Interviewer: The target is SMPI, the Streptomyces proteinase inhibitor I36, or possibly one domain of it: MRKTFLAATLAATALVPATAPTSGAAPAAPQEPTAQEHSRSAPRSAPAGLAPCGAGQLCLWAKSDFTGARQVHELSTVDIESCVPLPAGHHAQALVNRTGRPVTTYQSAECAETGEFETYPGGGTWVPRSPYAVRAFKIWES

The starting design is a 77-residue minibinder: MEKLIKKTKNMKVYVKELDDGFKVTVKFRGDTYIEHLKADRLTVEFSKDDDGNIVIRMLSYFDNEPPPEEDVLTLPQ

The two are predicted to dock like this:
Amino acid sequence: MRKTFLAATLAATALVPATAPTSGAAPAAPQEPTAQEHSRSAPRSAPAGLAPCGAGQLCLWAKSDFTGARQVHELSTVDIESCVPLPAGHHAQALVNRTGRPVTTYQSAECAETGEFETYPGGGTWVPRSPYAVRAFKIWES
Amino acid sequence: MEKLIKKTKNMKVYVKELDDGFKVTVKFRGDTYIEHLKADRLTVEFSKDDDGNIVIRMLSYFDNEPPPEEDVLTLPQ
């Protein structure tokens, strides 16, 4: 059993004194630009993800970080609350849910809850790396 | 248990401990970003870059391994 507390505080928040002399003092913390070279989990900008996935769509990518072959499923054409398997031989590792409805992704091509599954809200949810290969999904009314 | 670790005018950040890691959920201006991270310990740091974008650095530590793995989410203003 792992007991890990978050040190998520924020050293940057509380300890940064509100030293009023704001703008004039420091350079805008010229951060390590190279830190971004290690990023693999998410796109650098939300616009990139939004461009390939429009309103009313569930978009799935074969590879993490929204790469590889892309599938687009329109809310208007998908049976609600029914299991929708991906085509045979296809998987997804990344997704964007812009359907406006909750979507459950499944490791099982039959939407069986004996495998991995997770439900993502529909208001524009970006998942650059699913923890399992997605073989099917359901779009819920609510 | 999901825990709110950061809240600003346009952003809320939650972390949930999983059996083998953490799920980080970032809600920003109506969008949601979800990261699944395998780690023994997680540190989340918030900053801004030179362009004013919000930068969220997620550092994933494994017991007895010196350098953490880093995942960075940049949210444009």

Where do they meet?

Designer: The binder's fourth strand pairs with the target's backbone at Gly124 and Trp126, and binder Ile34 and His36 lie against target Tyr120. Salt bridges join binder Lys23 to target Glu118 and binder Asp71 to target Arg129. All structures and binding outcomes here are computed, with nothing measured in a lab.

Interviewer: What does D31F do, in that fourth strand?

Designer: It is predicted to be very helpful, and becomes the baseline. The aspartate only brushes target Gly123, Gly124 and Trp126, whereas phenylalanine rests against Trp126. A ring probably suits that aromatic surface better than a charge does. The binder also resettles, its Tyr33 trading target Ala46 for Pro128.

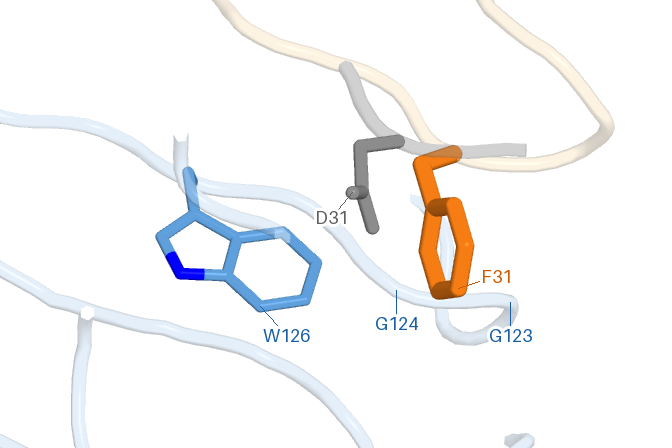
D31F beside target Gly123, Gly124 and Trp126, with the old side chain gray, the new one orange and target residues blue. Here and below, any dashes link polar atoms that lie close in one sampled model; some don't hold up in repeat predictions, and the text doesn't count them.

Interviewer: And L18Y, in the second strand?

Designer: The prediction is helpful, so it is carried forward. Leucine grazes target Lys3 and tyrosine merely grazes Glu118, which explains little. The gain may come from repositioning: binder Tyr33 now hydrogen-bonds to target Arg44 and binder His36 leans on Glu118, although contacts with target Thr4, Phe5 and Pro128 are lost.

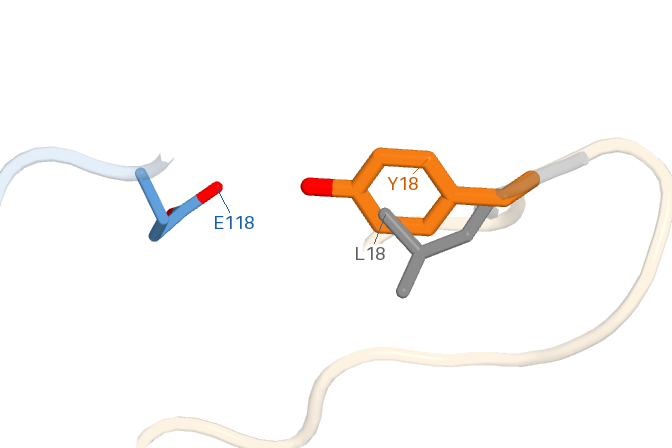
L18Y and target Glu118, with the old binder overlaid on the new pose.

Interviewer: What about H36W/P67E?

Designer: The pair is predicted to be harmless but no improvement, so the baseline stays. Tryptophan reproduces the histidine's contacts with target Glu118 and Pro131 and its hydrogen bond to Tyr120. In a binder loop, Glu67 gives up the proline's contact with target His38, and binder Asp71 loses a salt bridge to target Arg40. Opposing effects could be cancelling.

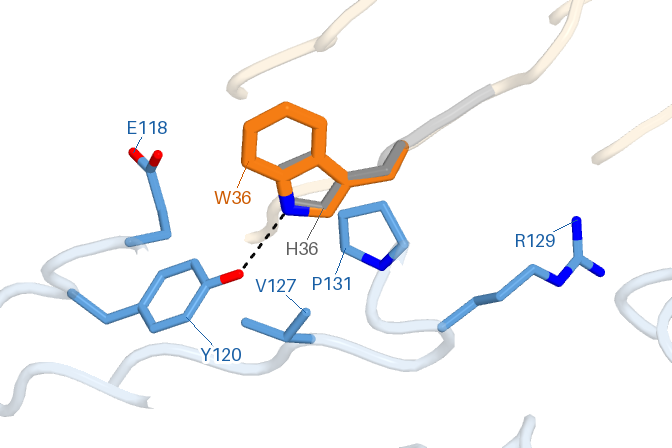
H36W among target Glu118, Tyr120, Val127, Arg129 and Pro131, with the old binder superimposed.

Interviewer: How does L37F fare?

Designer: It is predicted to be harmful and is dropped. This fourth-strand leucine just reaches target Arg40 and Arg129, while phenylalanine finds no lasting partner. Binder Glu35 gains target Pro128, but binder His36 comes off Glu118, so the ring may disturb its neighbors.

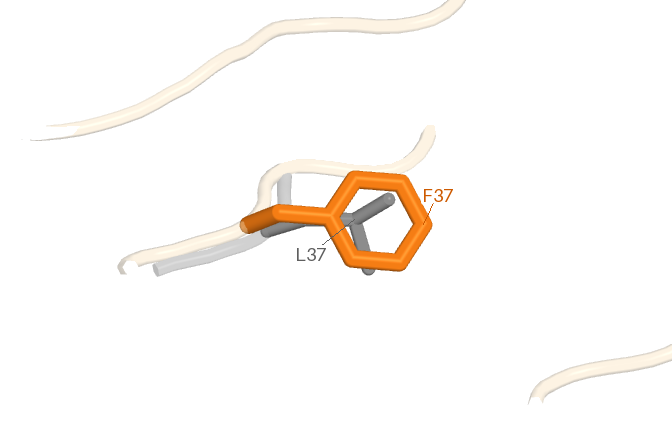
L37F with the old binder overlaid and no target residue near enough to draw.

Interviewer: Suppose the third strand takes F22W.

Designer: That comes out neutral in the prediction, and the baseline is unchanged. Phenylalanine has no stable target contact here, while tryptophan lies across target Lys3, Thr4 and Phe5, and binder Leu42 gains backbone pairing with target Leu6. The contacts don't explain why this brings no benefit.

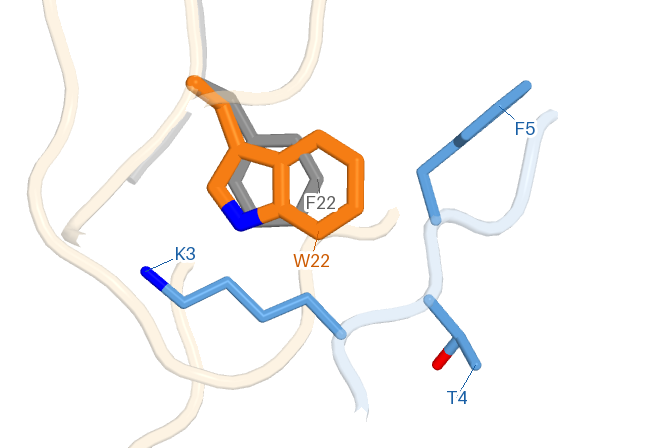
F22W by target Lys3, Thr4 and Phe5, with the old binder superimposed.

Interviewer: What happens with K23N/R57K/V72M?

Designer: Together they are predicted to be harmful, and none is kept. Asn23 loses the salt bridge to target Glu118. In the seventh strand, Val72 sits against target Pro43 and pairs with the Arg44 backbone, whereas methionine only skims Arg40 through Ala42. Binder Tyr33 also loses Arg44. Position 57 stays out of contact, so the other changes are likelier causes.

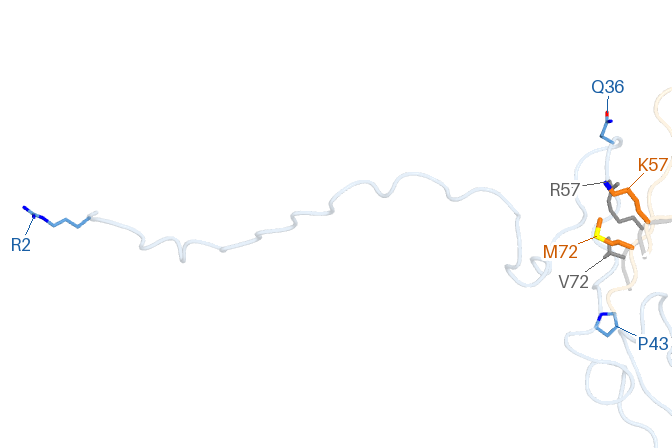
V72M and R57K, shown with target Arg2, Gln36 and Pro43.

Interviewer: And L37D/E70K/D71N?

Designer: Harmful is the prediction again, so the baseline stands. Asp37 makes no sustained contact, and Lys70 loses the glutamate's backbone pairing with target Arg40. Asn71 replaces salt bridges to target Arg40 and Arg129 with a hydrogen bond to Arg129. Removing negative charge near arginines is plausibly costly, but the binder docks differently and no change is isolated.

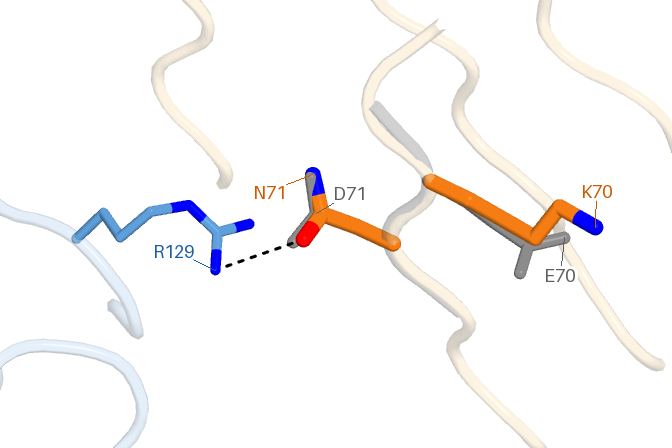
D71N and E70K with target Arg129, the old binder overlaid on the new pose.

Interviewer: What does L73Y do in the seventh strand?

Designer: This change is predicted to be harmful and is discarded. Leucine lies along target Arg44, whereas tyrosine only brushes Pro128. Binder Tyr33 also leaves Arg44, losing its hydrogen bond and moving to Trp126. Leucine may help hold the arginine in place beside Tyr33.

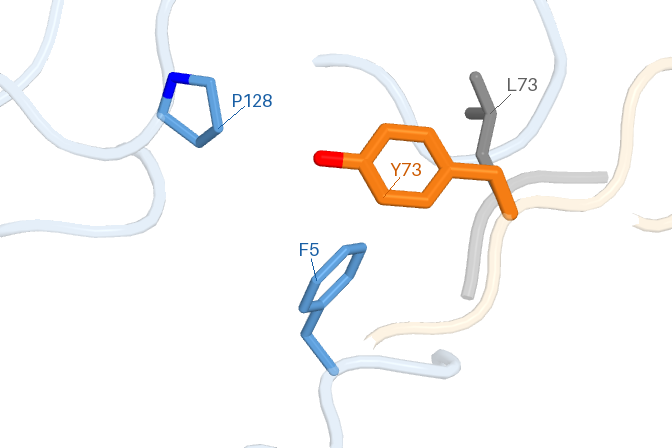
L73Y with target Phe5 and Pro128, the old binder superimposed.

Interviewer: How about H36F/L75I?

Designer: The pair is predicted to be helpful and makes the new baseline. Phe36 gives up the histidine's hydrogen bond to target Tyr120 but nestles among Glu118, Tyr120, Val127 and Pro131, with Val127 a new partner. Either residue at 75 just grazes target Ala46. A nonpolar ring in a largely nonpolar patch is the likelier explanation, though the changes arrive together.

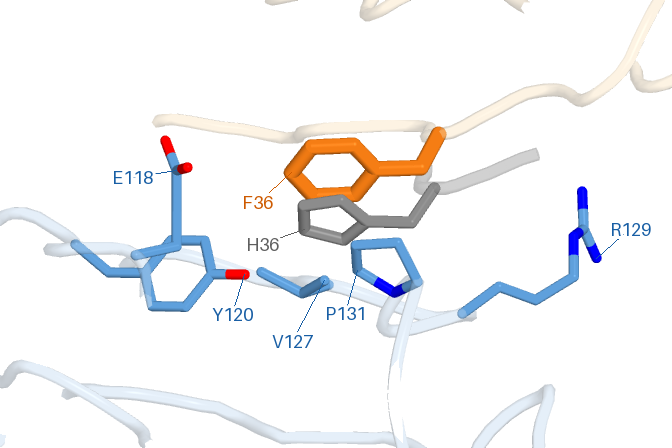
H36F among target Glu118, Tyr120, Val127, Arg129 and Pro131.

Interviewer: What comes of Y33R?

Designer: The model predicts it to be very harmful, so tyrosine stays. That fourth-strand ring touches target Arg44, Leu50 and Pro128, and the residue hydrogen-bonds to Arg44. Arginine retains only Leu50, and the binder adopts another orientation. Losing the ring and putting a positive charge near Arg44 probably both hurt.

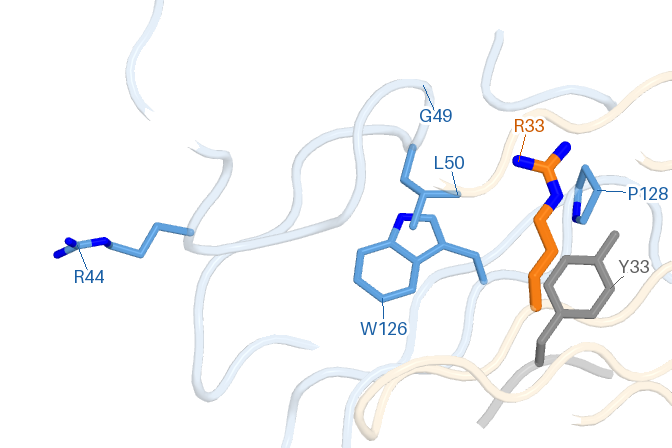
Y33R with target Arg44, Gly49, Leu50, Trp126 and Pro128.

Interviewer: And G30F/R57Y?

Designer: They are predicted to be harmful, leaving the baseline as it is. Gly30, in a loop, skims target Gly123, and phenylalanine adds only a faint touch of Gly124. Position 57 remains off the interface. Binder Phe31 actually gains target Ala46 and Leu50, so the contacts don't account for the loss. Perhaps the loop needs glycine's flexibility.

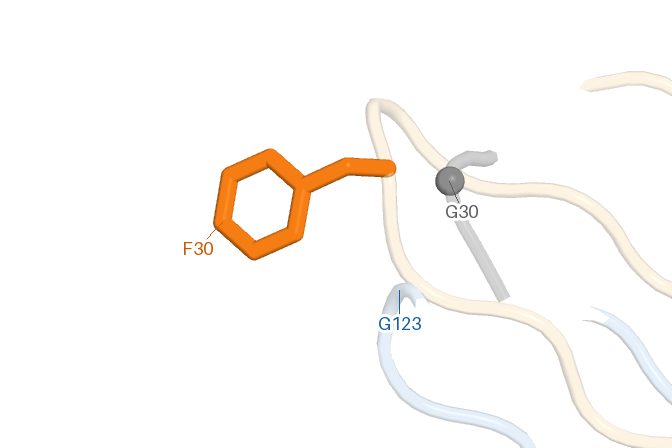
G30F beside target Gly123.

Interviewer: What about Y18L/F22W/E70Q?

Designer: This combination is predicted to be helpful, and all of it enters the baseline. The restored Leu18 forms a backbone hydrogen bond to target Lys3, where tyrosine had no stable contact. Trp22 covers target Lys3 through Phe5, and binder Ile5 and Val15 also reach Phe5. Gln70 pairs with the backbone of target His38 and Arg40 and hydrogen-bonds to Ser39, residues the glutamate only brushes in the preceding baseline. F22W was neutral alone, so the credit can't simply go to tryptophan.

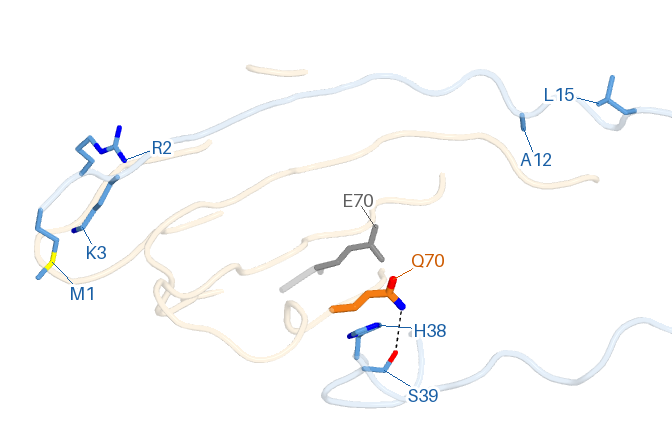
E70Q, shown with target residues including Lys3, His38 and Ser39.

Interviewer: How does E35R turn out?

Designer: It is predicted to be strongly harmful and isn't retained. This fourth-strand glutamate forms salt bridges with target Arg44 and Arg129. Arginine loses them and rests on Pro128, while binder Tyr33 loses both Arg44 and Pro128. Charge reversal between target arginines probably unsettles the whole patch.

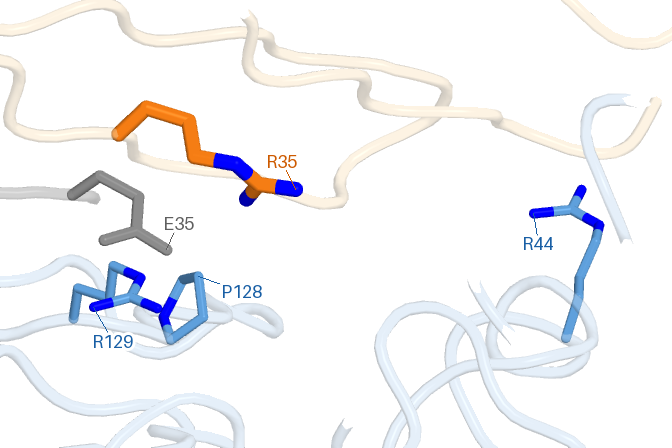
E35R with target Arg44, Pro128 and Arg129.

Interviewer: Suppose the design takes W22F/F36H/Q70E.

Designer: Those reversions are predicted to be very harmful, and the baseline holds. Phe22 touches the same target residues as tryptophan. His36 hydrogen-bonds to target Glu118 and the Arg129 backbone but loses Val127, and Glu70 keeps only a contact with Ser39. Binder hydrogen bonds to target Lys3 and Thr4 also disappear. This supports the current residues as a set, without ranking them.

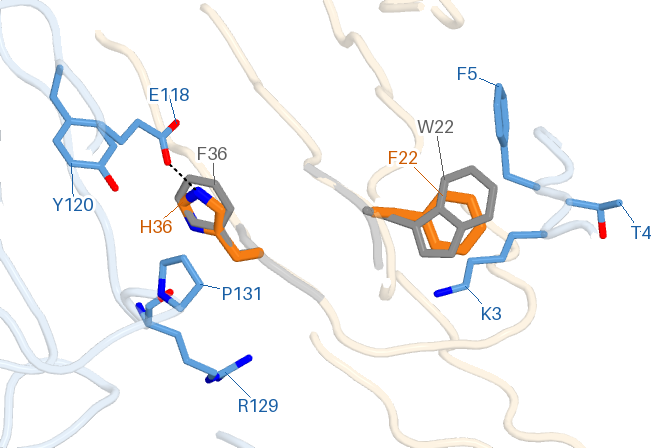
F36H and W22F with target Lys3, Thr4, Phe5, Glu118, Tyr120, Arg129 and Pro131.

Interviewer: And K48R, in the fifth strand?

Designer: It is predicted to be harmless, with no gain, so lysine remains. Lysine just grazes target Ala12, and arginine has no consistent partner. Keeping the charge at the interface's edge apparently matters little.

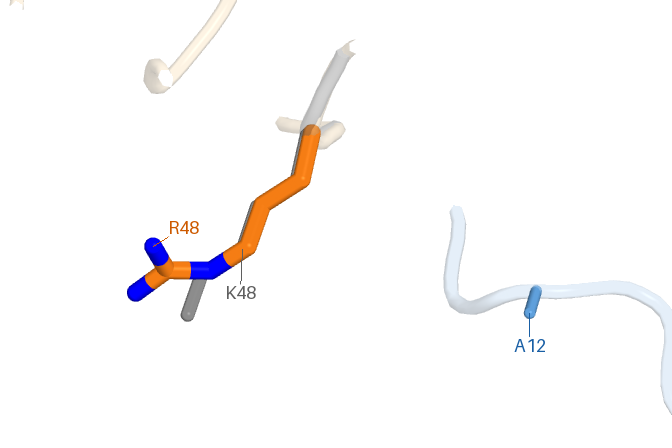
K48R near target Ala12.

Interviewer: What does Y33F/L73T/P76E do?

Designer: The prediction is severely harmful, and the changes are set aside. Phe33 touches target Leu50 and Trp126 but loses Arg44 and Pro128. Thr73 leaves target Arg44, and Glu76 gives up the loop proline's contact with Ala46. Binder Glu35 loses its salt bridges too. New contacts around target Pro43 to Ala46 don't compensate. The weakened hold on Arg44 is a plausible cause, but the missing tyrosine hydroxyl can't be blamed alone.

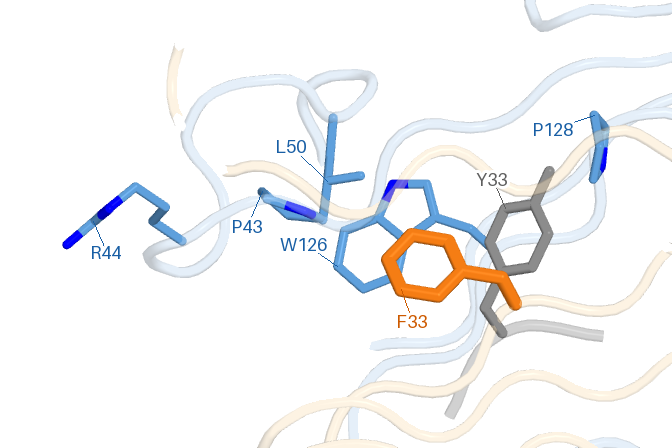
Y33F with target Pro43, Arg44, Leu50, Trp126 and Pro128.

Interviewer: Which design is best overall?

Designer: The one carrying F22W/D31F/H36F/E70Q/L75I, with leucine back at 18. It is predicted to bind far better than the start, with a confidently modelled interface: MEKLIKKTKNMKVYVKELDDGWKVTVKFRGFTYIEFLKADRLTVEFSKDDDGNIVIRMLSYFDNEPPPEQDVLTIPQ

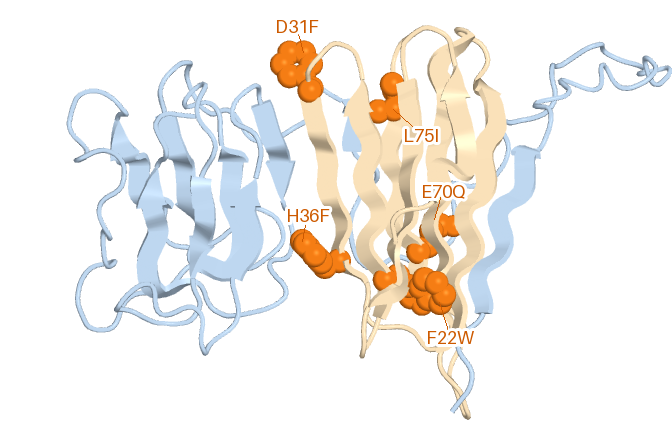
The final complex, with the target pale blue, the binder pale orange and side chains that differ from the start as orange spheres.

Interviewer: So what does this target want from a binder?

Designer: The predictions favor strands that pair with its backbone: the binder's fourth along target Gly124 to Trp126, its fifth along Thr4 to Leu10, and its seventh along His38 to Ala46.

On that framework, they favor aromatic side chains at binder 31, against target Trp126, and at binder 33, where tyrosine also hydrogen-bonds to Arg44. Acidic residues at binder 35 and 71 complement the target's arginines, and binder Leu73 lies along Arg44. The evidence comes from combined changes for a nonpolar ring at binder 36 near target Val127, glutamine at 70 beside Ser39, tryptophan at 22 over Phe5, and lysine at 23 opposite Glu118.

They disfavor positive charge at binder 33 or 35, phenylalanine at 37 and tyrosine at 73. Above all, avoid disturbing the grip of binder Tyr33 and Glu35 on target Arg44, whose loss repeatedly accompanies weaker predicted binding.